A binder for the small ribosomal subunit protein bS6 from Eubacteriales has to cover a chemically mixed surface. Leucines and aromatic rings lie exposed on the target's strands, interspersed with charged side chains and bordered by a loop. The problem is to bury the greasy patches without crowding them or depriving polar groups of partners.

The target sequence is: MSRKYELLYALSTAISDDAIETLNQKIQDLISSQAKIDKVDVWGRRRLAYEINDETEGYFVLINFESEPDFPLEINRVLKITDNVLRYLVTTVKE

The starting design, a 91-residue minibinder, is: NLSREELERKFEEYKEILLKLIEEKVKREKGGKEAERLIKKRKGALRRPFKKIRKDPSAMRRFVDIMSRQDINSPDFDPDQVAMVVNLLAQ

The two are predicted to dock like this:
């Protein structure tokens, strides 16, 4: 039983542009392993409301995806321990 | 959809809930005067973003929707994640 979700995440901008792209691909690979990606929307560099690990900006990406309900728990678990992921939020999308 | 009055009421309610959860997280992580200073700084950083969202019904609806879907009593809930969204909705 597949449901629609939205993942928003902010990556560190203290690492190189190449490292950001590699990390972004790793996250997309994680999601595509158990979900259907509907849209990837790269918002790019944006200011944070307040500093995270002394960083004042993040590299923001929005992914809309469809998966079984248990998968967002796995996304949260993995992103929580993934270096250079500053913040992340998965929400259900109202149909 | 919520009426404009209901939307504004829920927005103010969820705003206060988020600010309280941020305060509680800082108190768990810091002590004394450092906690007080950081709470003031973080709440202050969200004042202008919330003011901007308040002027935009679609941003208000998005914030209310996001908060309504959070399990704020879960140990996995992190109010800093929602604060990130508040800042983005205001840009």

All structures and binding effects here are computed from modelled interfaces, not measured. Each variant alters the binder and is compared with the current lead, initially the starting design.

The first variant changes Arg42 to Val and Gln81 to Tyr. Arg42, in helix 2, rests against target Tyr50. Gln81, in helix 4, contacts target Arg87, Tyr88 and Leu89 and hydrogen-bonds to the Tyr88 backbone. Predicted binding is much weaker. The binder cannot be placed reliably on the target, so no contacts reveal which substitution is responsible.

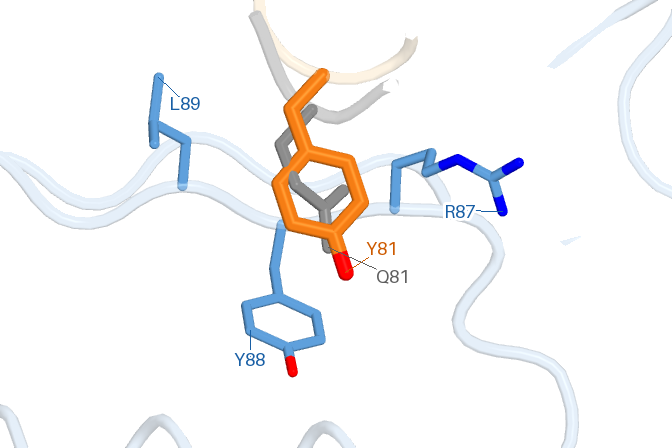
Gln81 to Tyr near target Arg87, Tyr88 and Leu89, with the old side chain gray, the new one orange and target residues blue. Here and below, any dashes link polar atoms that lie close in one sampled model; the text goes by what most predictions agree on, which may be fewer bonds.

Asp80 to Thr is paired with Val85 to Leu, both in helix 4. Asp80 hydrogen-bonds to target Tyr50 and forms a salt bridge with target Arg87, while Val85 only grazes target Leu8 and Leu89. The result is a predicted loss. Thr80 hydrogen-bonds to Arg87 but gives up the salt bridge and the Tyr50 contacts, and Leu85 merely brushes Leu8. Losing the aspartate's interactions is a plausible cause, though it is not isolated.

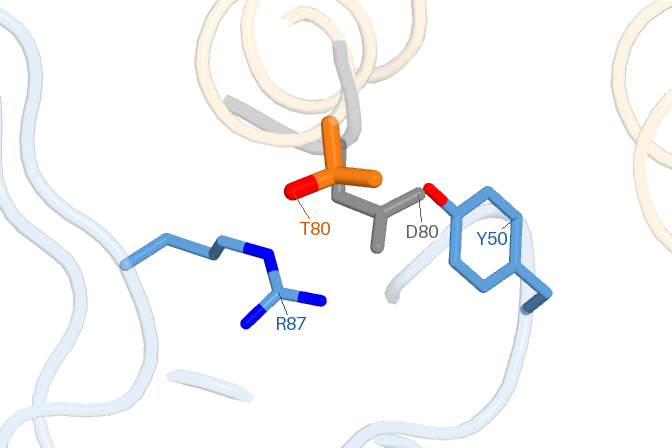
Asp80 to Thr beside target Tyr50 and Arg87.

Next come Gln70 to Ile and Met84 to Leu. Gln70, in a loop, lightly touches target Leu89 and Thr91, while Met84, in helix 4, lies against target Leu8, Phe60, Arg87 and Tyr88. Predicted binding is essentially unchanged, and the current lead stays. Ile70 remains peripheral and Leu84 keeps all of methionine's partners but Tyr88, suggesting that one hydrophobic side chain stands in for the other.

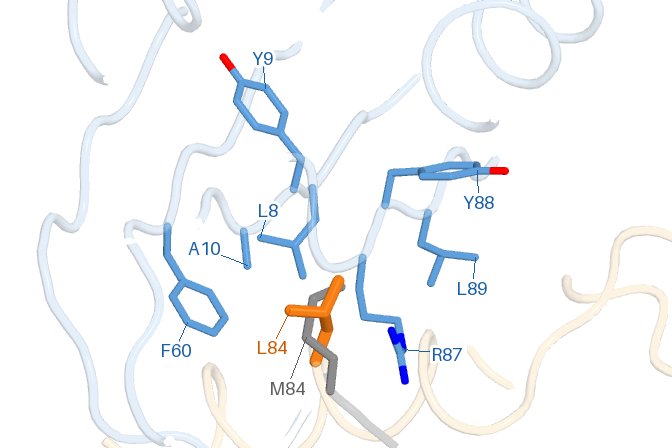
Met84 to Leu among target Leu8, Phe60, Arg87 and Tyr88.

Another variant combines Gln81 to Asn with Leu88 to Ala. Gln81 holds the target's Tyr88 backbone, and the binder's Leu88, further along helix 4, contacts target Leu8, Trp43, Arg46 and Phe60. Predicted binding is stronger, and this becomes the current lead. Asn81 preserves the hydrogen bond and packing, Ala88 retains only Trp43, and binder Val85 now meets target Leu89. Shorter side chains may let the helix sit more comfortably, but neither substitution can be credited alone.

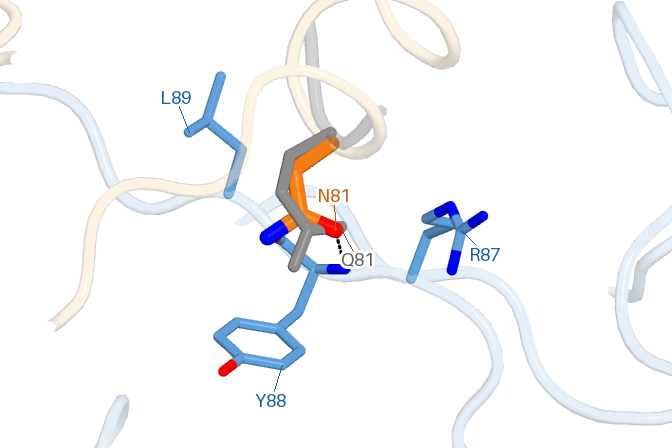
Gln81 to Asn alongside target Arg87, Tyr88 and Leu89.

Arg42 to Trp and Met84 to Tyr introduce aromatic rings where arginine touches target Tyr50 and methionine covers the patch around target Leu8 and Phe60. The pair is predicted to be severely damaging. No dependable bound arrangement emerges, so crowding by the rings is only a guess.

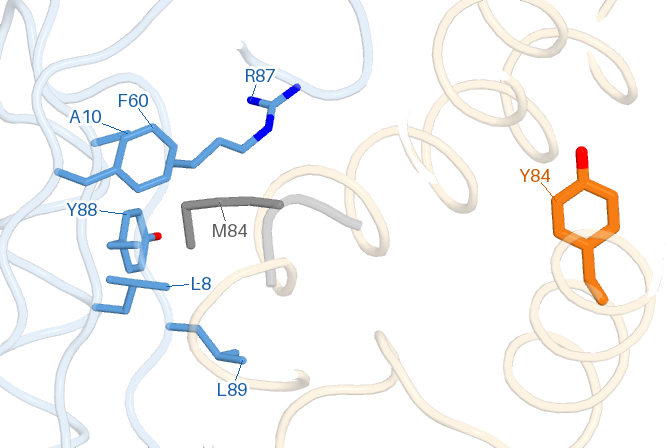
Met84 to Tyr, overlaid on the current lead's pose, near target Leu8, Phe60, Arg87 and Tyr88.

Ala59 to Leu comes with Asn87 to Ala. Ala59, in helix 3, has no consistent target partner, while Asn87, in helix 4, rests on Ala49 in the target's loop. There is a large predicted gain, and both substitutions join the current lead. Leu59 still makes no lasting contact, and Ala87 keeps Ala49. Binder Val85 now reaches target Leu8, binder Arg69 meets target Thr91, and the backbone of binder Ala88 hydrogen-bonds to target Arg46. A small, helix-favoring alanine may improve the seating of helix 4, although a contribution from Leu59 cannot be excluded.

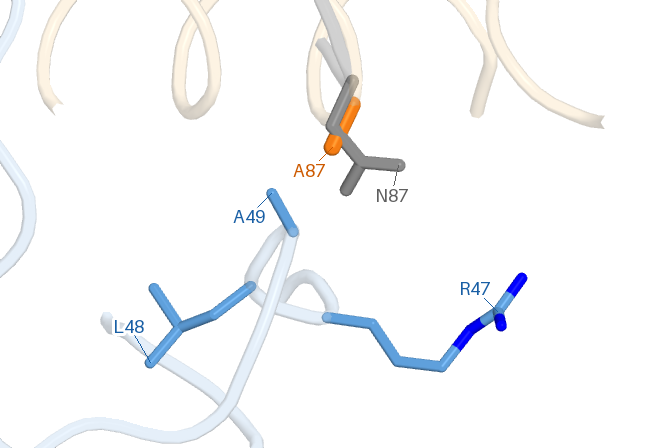
Asn87 to Ala next to target Arg47, Leu48 and Ala49.

The next substitutions are Leu46 to Tyr, in helix 2, and Asp78 to Gly, in a loop. The original residues only skim target Ala49 and Arg87, respectively. Predicted binding is greatly reduced. Tyr46 settles against target Ala49 and Tyr50, but binder Asp80 loses its packing on Tyr50, and Gly78 has no steady partner. The ring may disturb Asp80, or glycine may loosen the approach to helix 4.

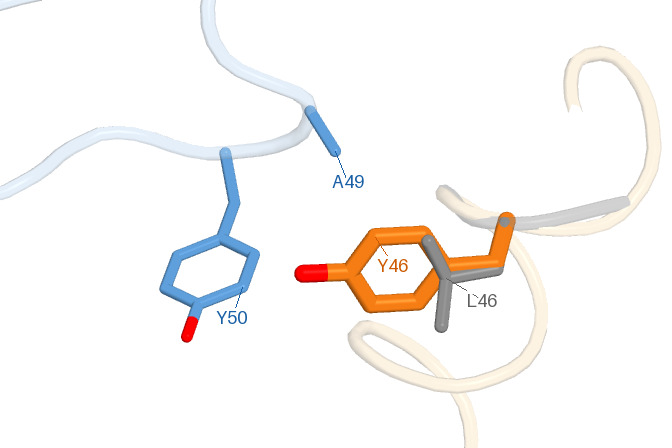
Leu46 to Tyr with target Ala49 and Tyr50.

Gln91 to Glu alters the binder's C-terminal residue, which lies against target Arg46 and Arg47 and hydrogen-bonds to the Arg47 backbone. Predicted binding is weaker. Glu91 forms a salt bridge with Arg46, but the Arg47 hydrogen bond disappears, as does the one between binder Ala88 and Arg46. Unlike an amide, a carboxylate cannot donate a hydrogen bond, and the new charge pair apparently fails to compensate.

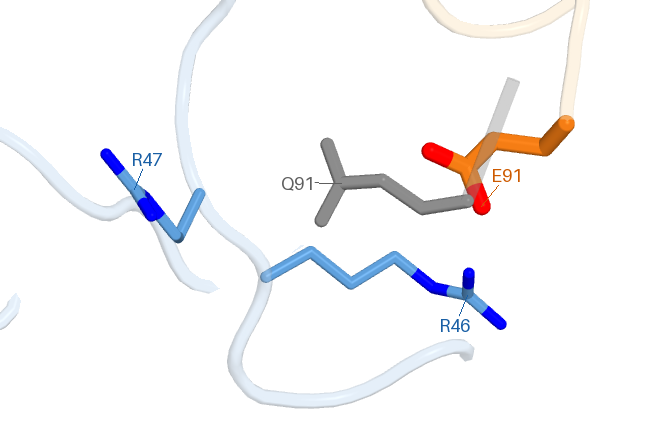
Gln91 to Glu beside target Arg46 and Arg47.

Gln91 to Asp puts a shorter acid in place of the same amide and its bond to the target's Arg47 backbone. This brings a predicted loss. Asp91 also pairs with target Arg46 and lets go of Arg47, suggesting that the missing amide matters more than the acid's length.

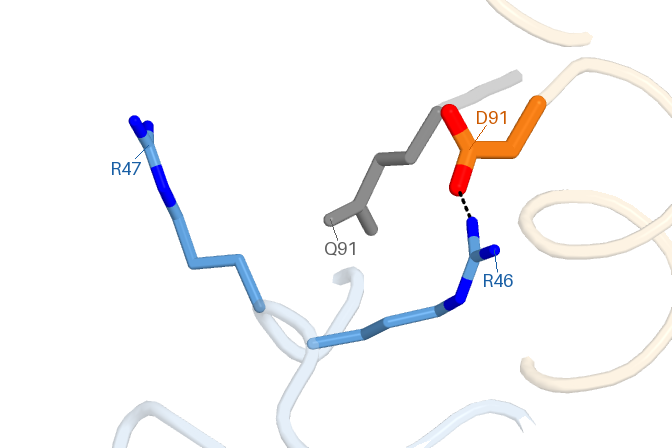
Gln91 to Asp beside target Arg46 and Arg47.

Ala88 to Met enlarges a residue that touches target Trp43 and Phe60 and bonds through its backbone to target Arg46. The substitution is predicted to be damaging. Met88 adds contact with target Leu8, but the backbone hydrogen bond is lost, and binder Arg69 no longer packs against target Thr91 and Lys94. The extra bulk probably shifts the binder, so a local contact comes at a cost elsewhere.

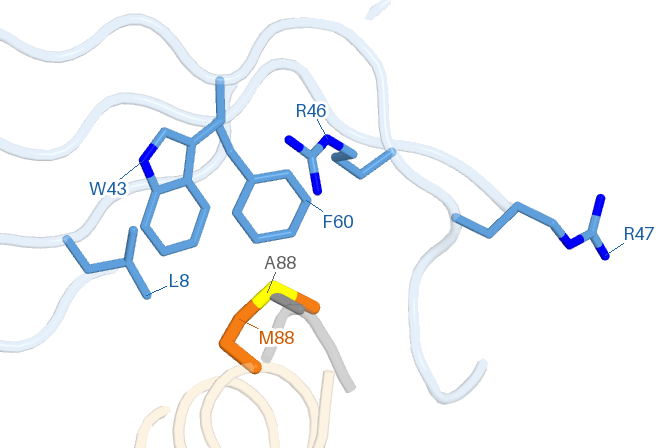
Ala88 to Met among target Leu8, Trp43, Arg46 and Phe60.

Gln91 to Lys places a positive charge where glutamine engages target Arg46 and Arg47. Predicted binding is far weaker. Lys91 hardly reaches either arginine, and binder Ala88 loses its hydrogen bond. Lysine forfeits the amide just as the acids do, and repulsion from the arginines likely explains the larger penalty.

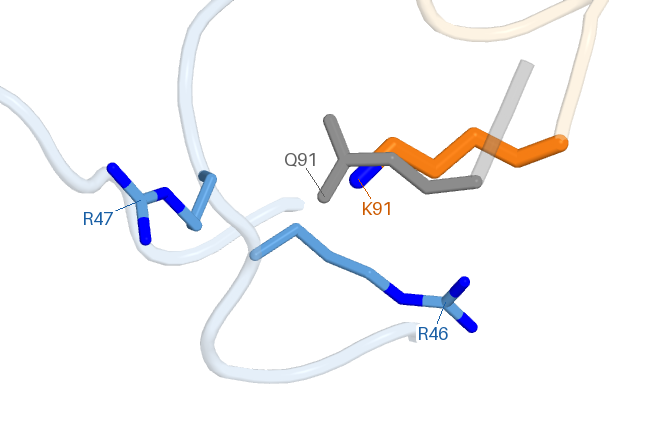
Gln91 to Lys beside target Arg46 and Arg47.

Arg42 to Glu and Ala88 to Arg change the charge of two residues, the first touching target Tyr50 and the second target Trp43 and Phe60. Predicted binding is reduced. Glu42 stays on Tyr50, while Arg88 forms a salt bridge with target Glu6 and contacts target Leu8, Trp43 and Leu62. As with methionine, the backbone bond to target Arg46 vanishes. This fits a size limit at position 88, though Glu42 may share the blame.

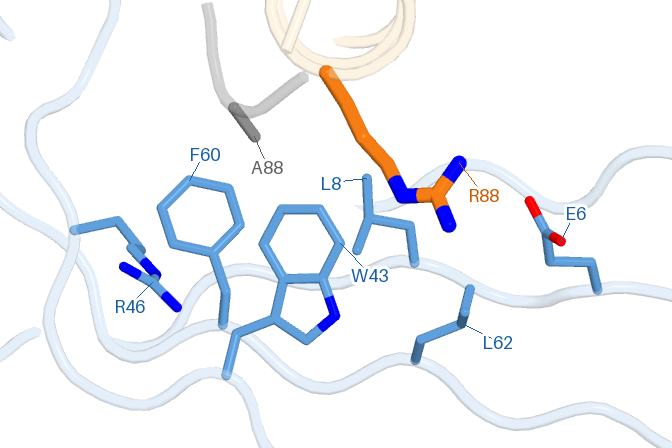
Ala88 to Arg near target Glu6, Leu8, Trp43 and Leu62.

Leu46 to Phe, made alone, replaces a side chain that just brushes target Ala49. The outcome is a predicted loss. Phe46 packs against target Ala49 and Tyr50, but binder Arg69 loses target Thr91 and binder Val85 loses target Leu8. Together with the tyrosine variant, this suggests that a ring here unsettles other parts of the interface.

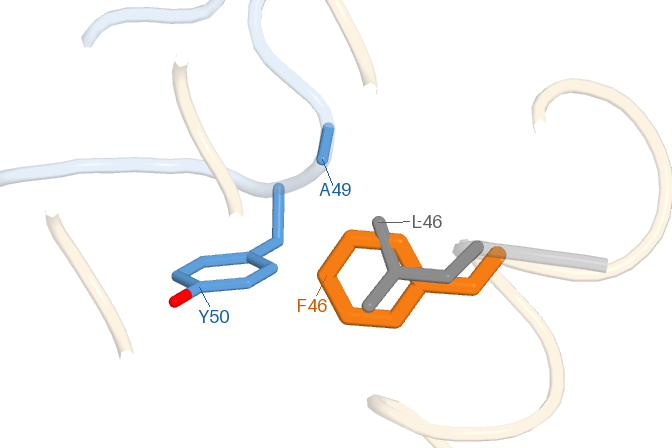
Leu46 to Phe with target Ala49 and Tyr50.

Val85 to Tyr puts a ring where valine contacts target Leu8 and Leu89. It is predicted to be tolerated, with no clear gain, so the current lead keeps valine. Tyr85 retains both leucines and hydrogen-bonds to target Glu6. There seems to be room here, but the new bond may only repay the cost of stripping water from its partners.

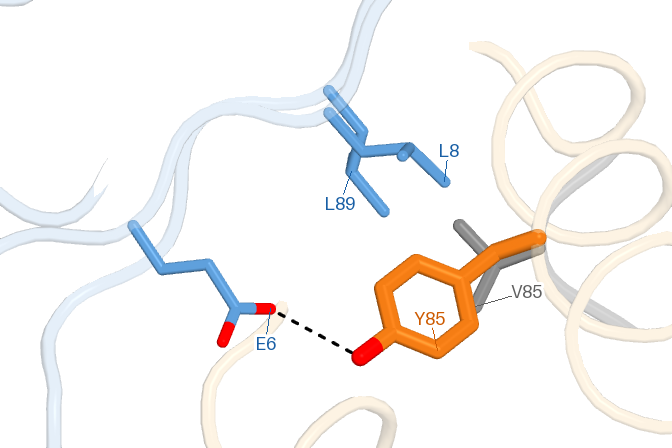
Val85 to Tyr near target Glu6, Leu8 and Leu89.

Arg42 to Asn accompanies Asn81 to Met. Arg42 leans on target Tyr50, and Asn81 contacts target Tyr88 and Leu89 while bonding to the Tyr88 backbone. Together they make predicted binding weaker. Asn42 keeps Tyr50, and Met81 spreads over target Leu8, Tyr9, Arg87 and Tyr88 without the hydrogen bond. Broader packing may be a poor exchange for that polar anchor, although the two substitutions are not separated.

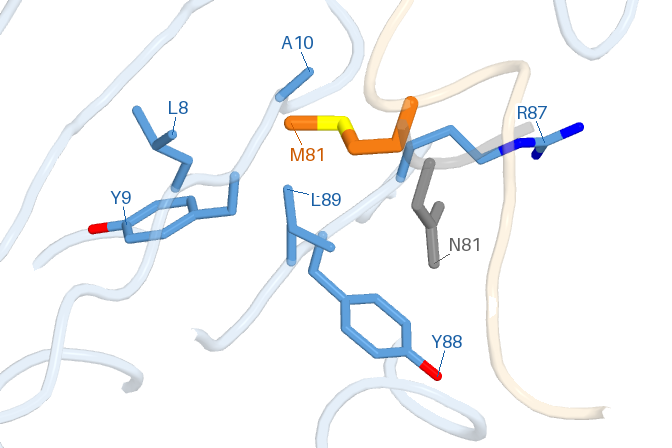
Asn81 to Met among target Leu8, Tyr9, Arg87 and Tyr88.

Asp80 to Glu and Ala87 to Glu lengthen two helix 4 residues. Asp80 links target Tyr50 and Arg87, while the binder's Ala87 sits on target Ala49. The predicted loss is large. Glu80 keeps the salt bridge but not the Tyr50 hydrogen bond. Glu87 gains a salt bridge with target Arg47, yet binder Val85 and Ala88 lose target Leu8 and Phe60, respectively. The longer side chains may pry the helix away from the hydrophobic patch.

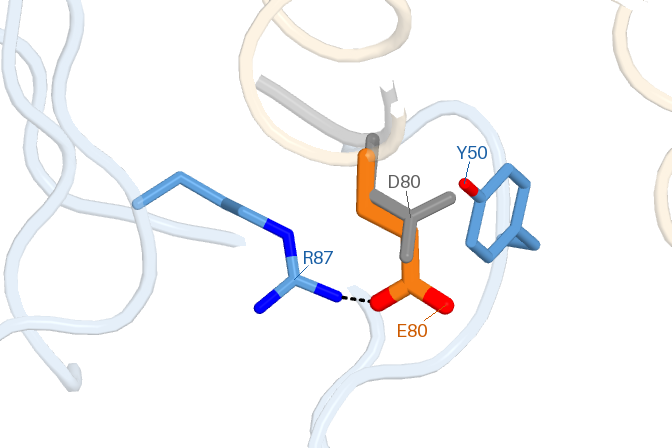
Asp80 to Glu beside target Tyr50 and Arg87.

Met84 to Ala trims the side chain lying against target Leu8, Phe60, Arg87 and Tyr88. Predicted binding is improved, and the variant becomes the current lead. Ala84 touches only Arg87, and binder Asp80 loses its salt bridge. However, binder Asn81 gains target Arg87, binder Leu89 reaches target Trp43, and binder Gln70 hydrogen-bonds to target Thr91. Binder Lys25 also no longer sits near the like-charged Arg87. Removing bulk probably lets neighboring residues fit better, consistent with the neutral leucine variant and the damaging tyrosine variant.

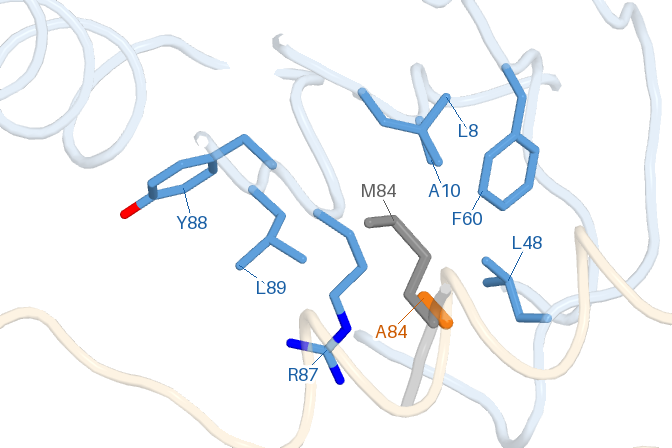
Met84 to Ala among target Leu8, Phe60, Arg87 and Tyr88.

This is the best design overall, with much stronger predicted binding than the start and a confidently modelled interface. It carries Ala59 to Leu, Gln81 to Asn, Met84 to Ala, Asn87 to Ala and Leu88 to Ala.

Its sequence is: NLSREELERKFEEYKEILLKLIEEKVKREKGGKEAERLIKKRKGALRRPFKKIRKDPSLMRRFVDIMSRQDINSPDFDPDNVAAVVAALAQ

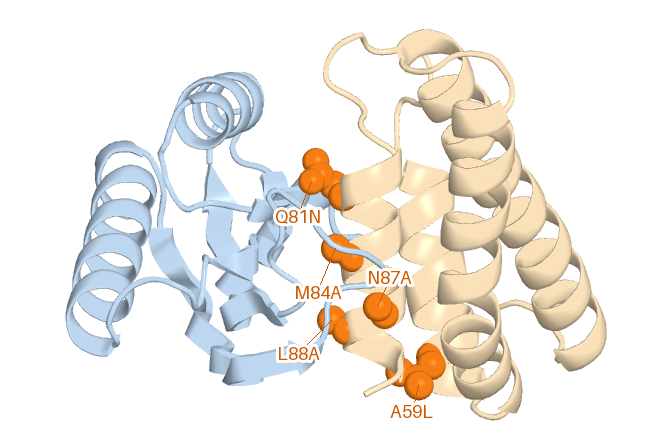
The whole final complex, with the target pale blue, the binder pale orange and side chains that differ from the start as orange spheres.

For this target, the predictions favor an interface carried by helix 4, with small side chains at binder positions 84, 87 and 88. The evidence for alanine is most direct at 84 and 88, where single substitutions isolate it. Binder Val85 and Leu89 supply hydrophobic contact, and position 85 also accepts tyrosine.

Around that core, the predictions favor well-placed hydrogen bonds: binder Asp80 to target Tyr50, and the amides of binder Asn81 and Gln91 to the target backbone at Tyr88 and Arg47. Binder Arg42, Arg62 and Arg69 add contacts with target Tyr50, Glu6 and Thr92, respectively, though their individual worth is untested. The models argue against aromatic rings at binder position 46, long side chains at 88 and charge at 91, especially positive charge. Extra packing or a new salt bridge is predicted to be a poor bargain when it costs one of the anchoring hydrogen bonds.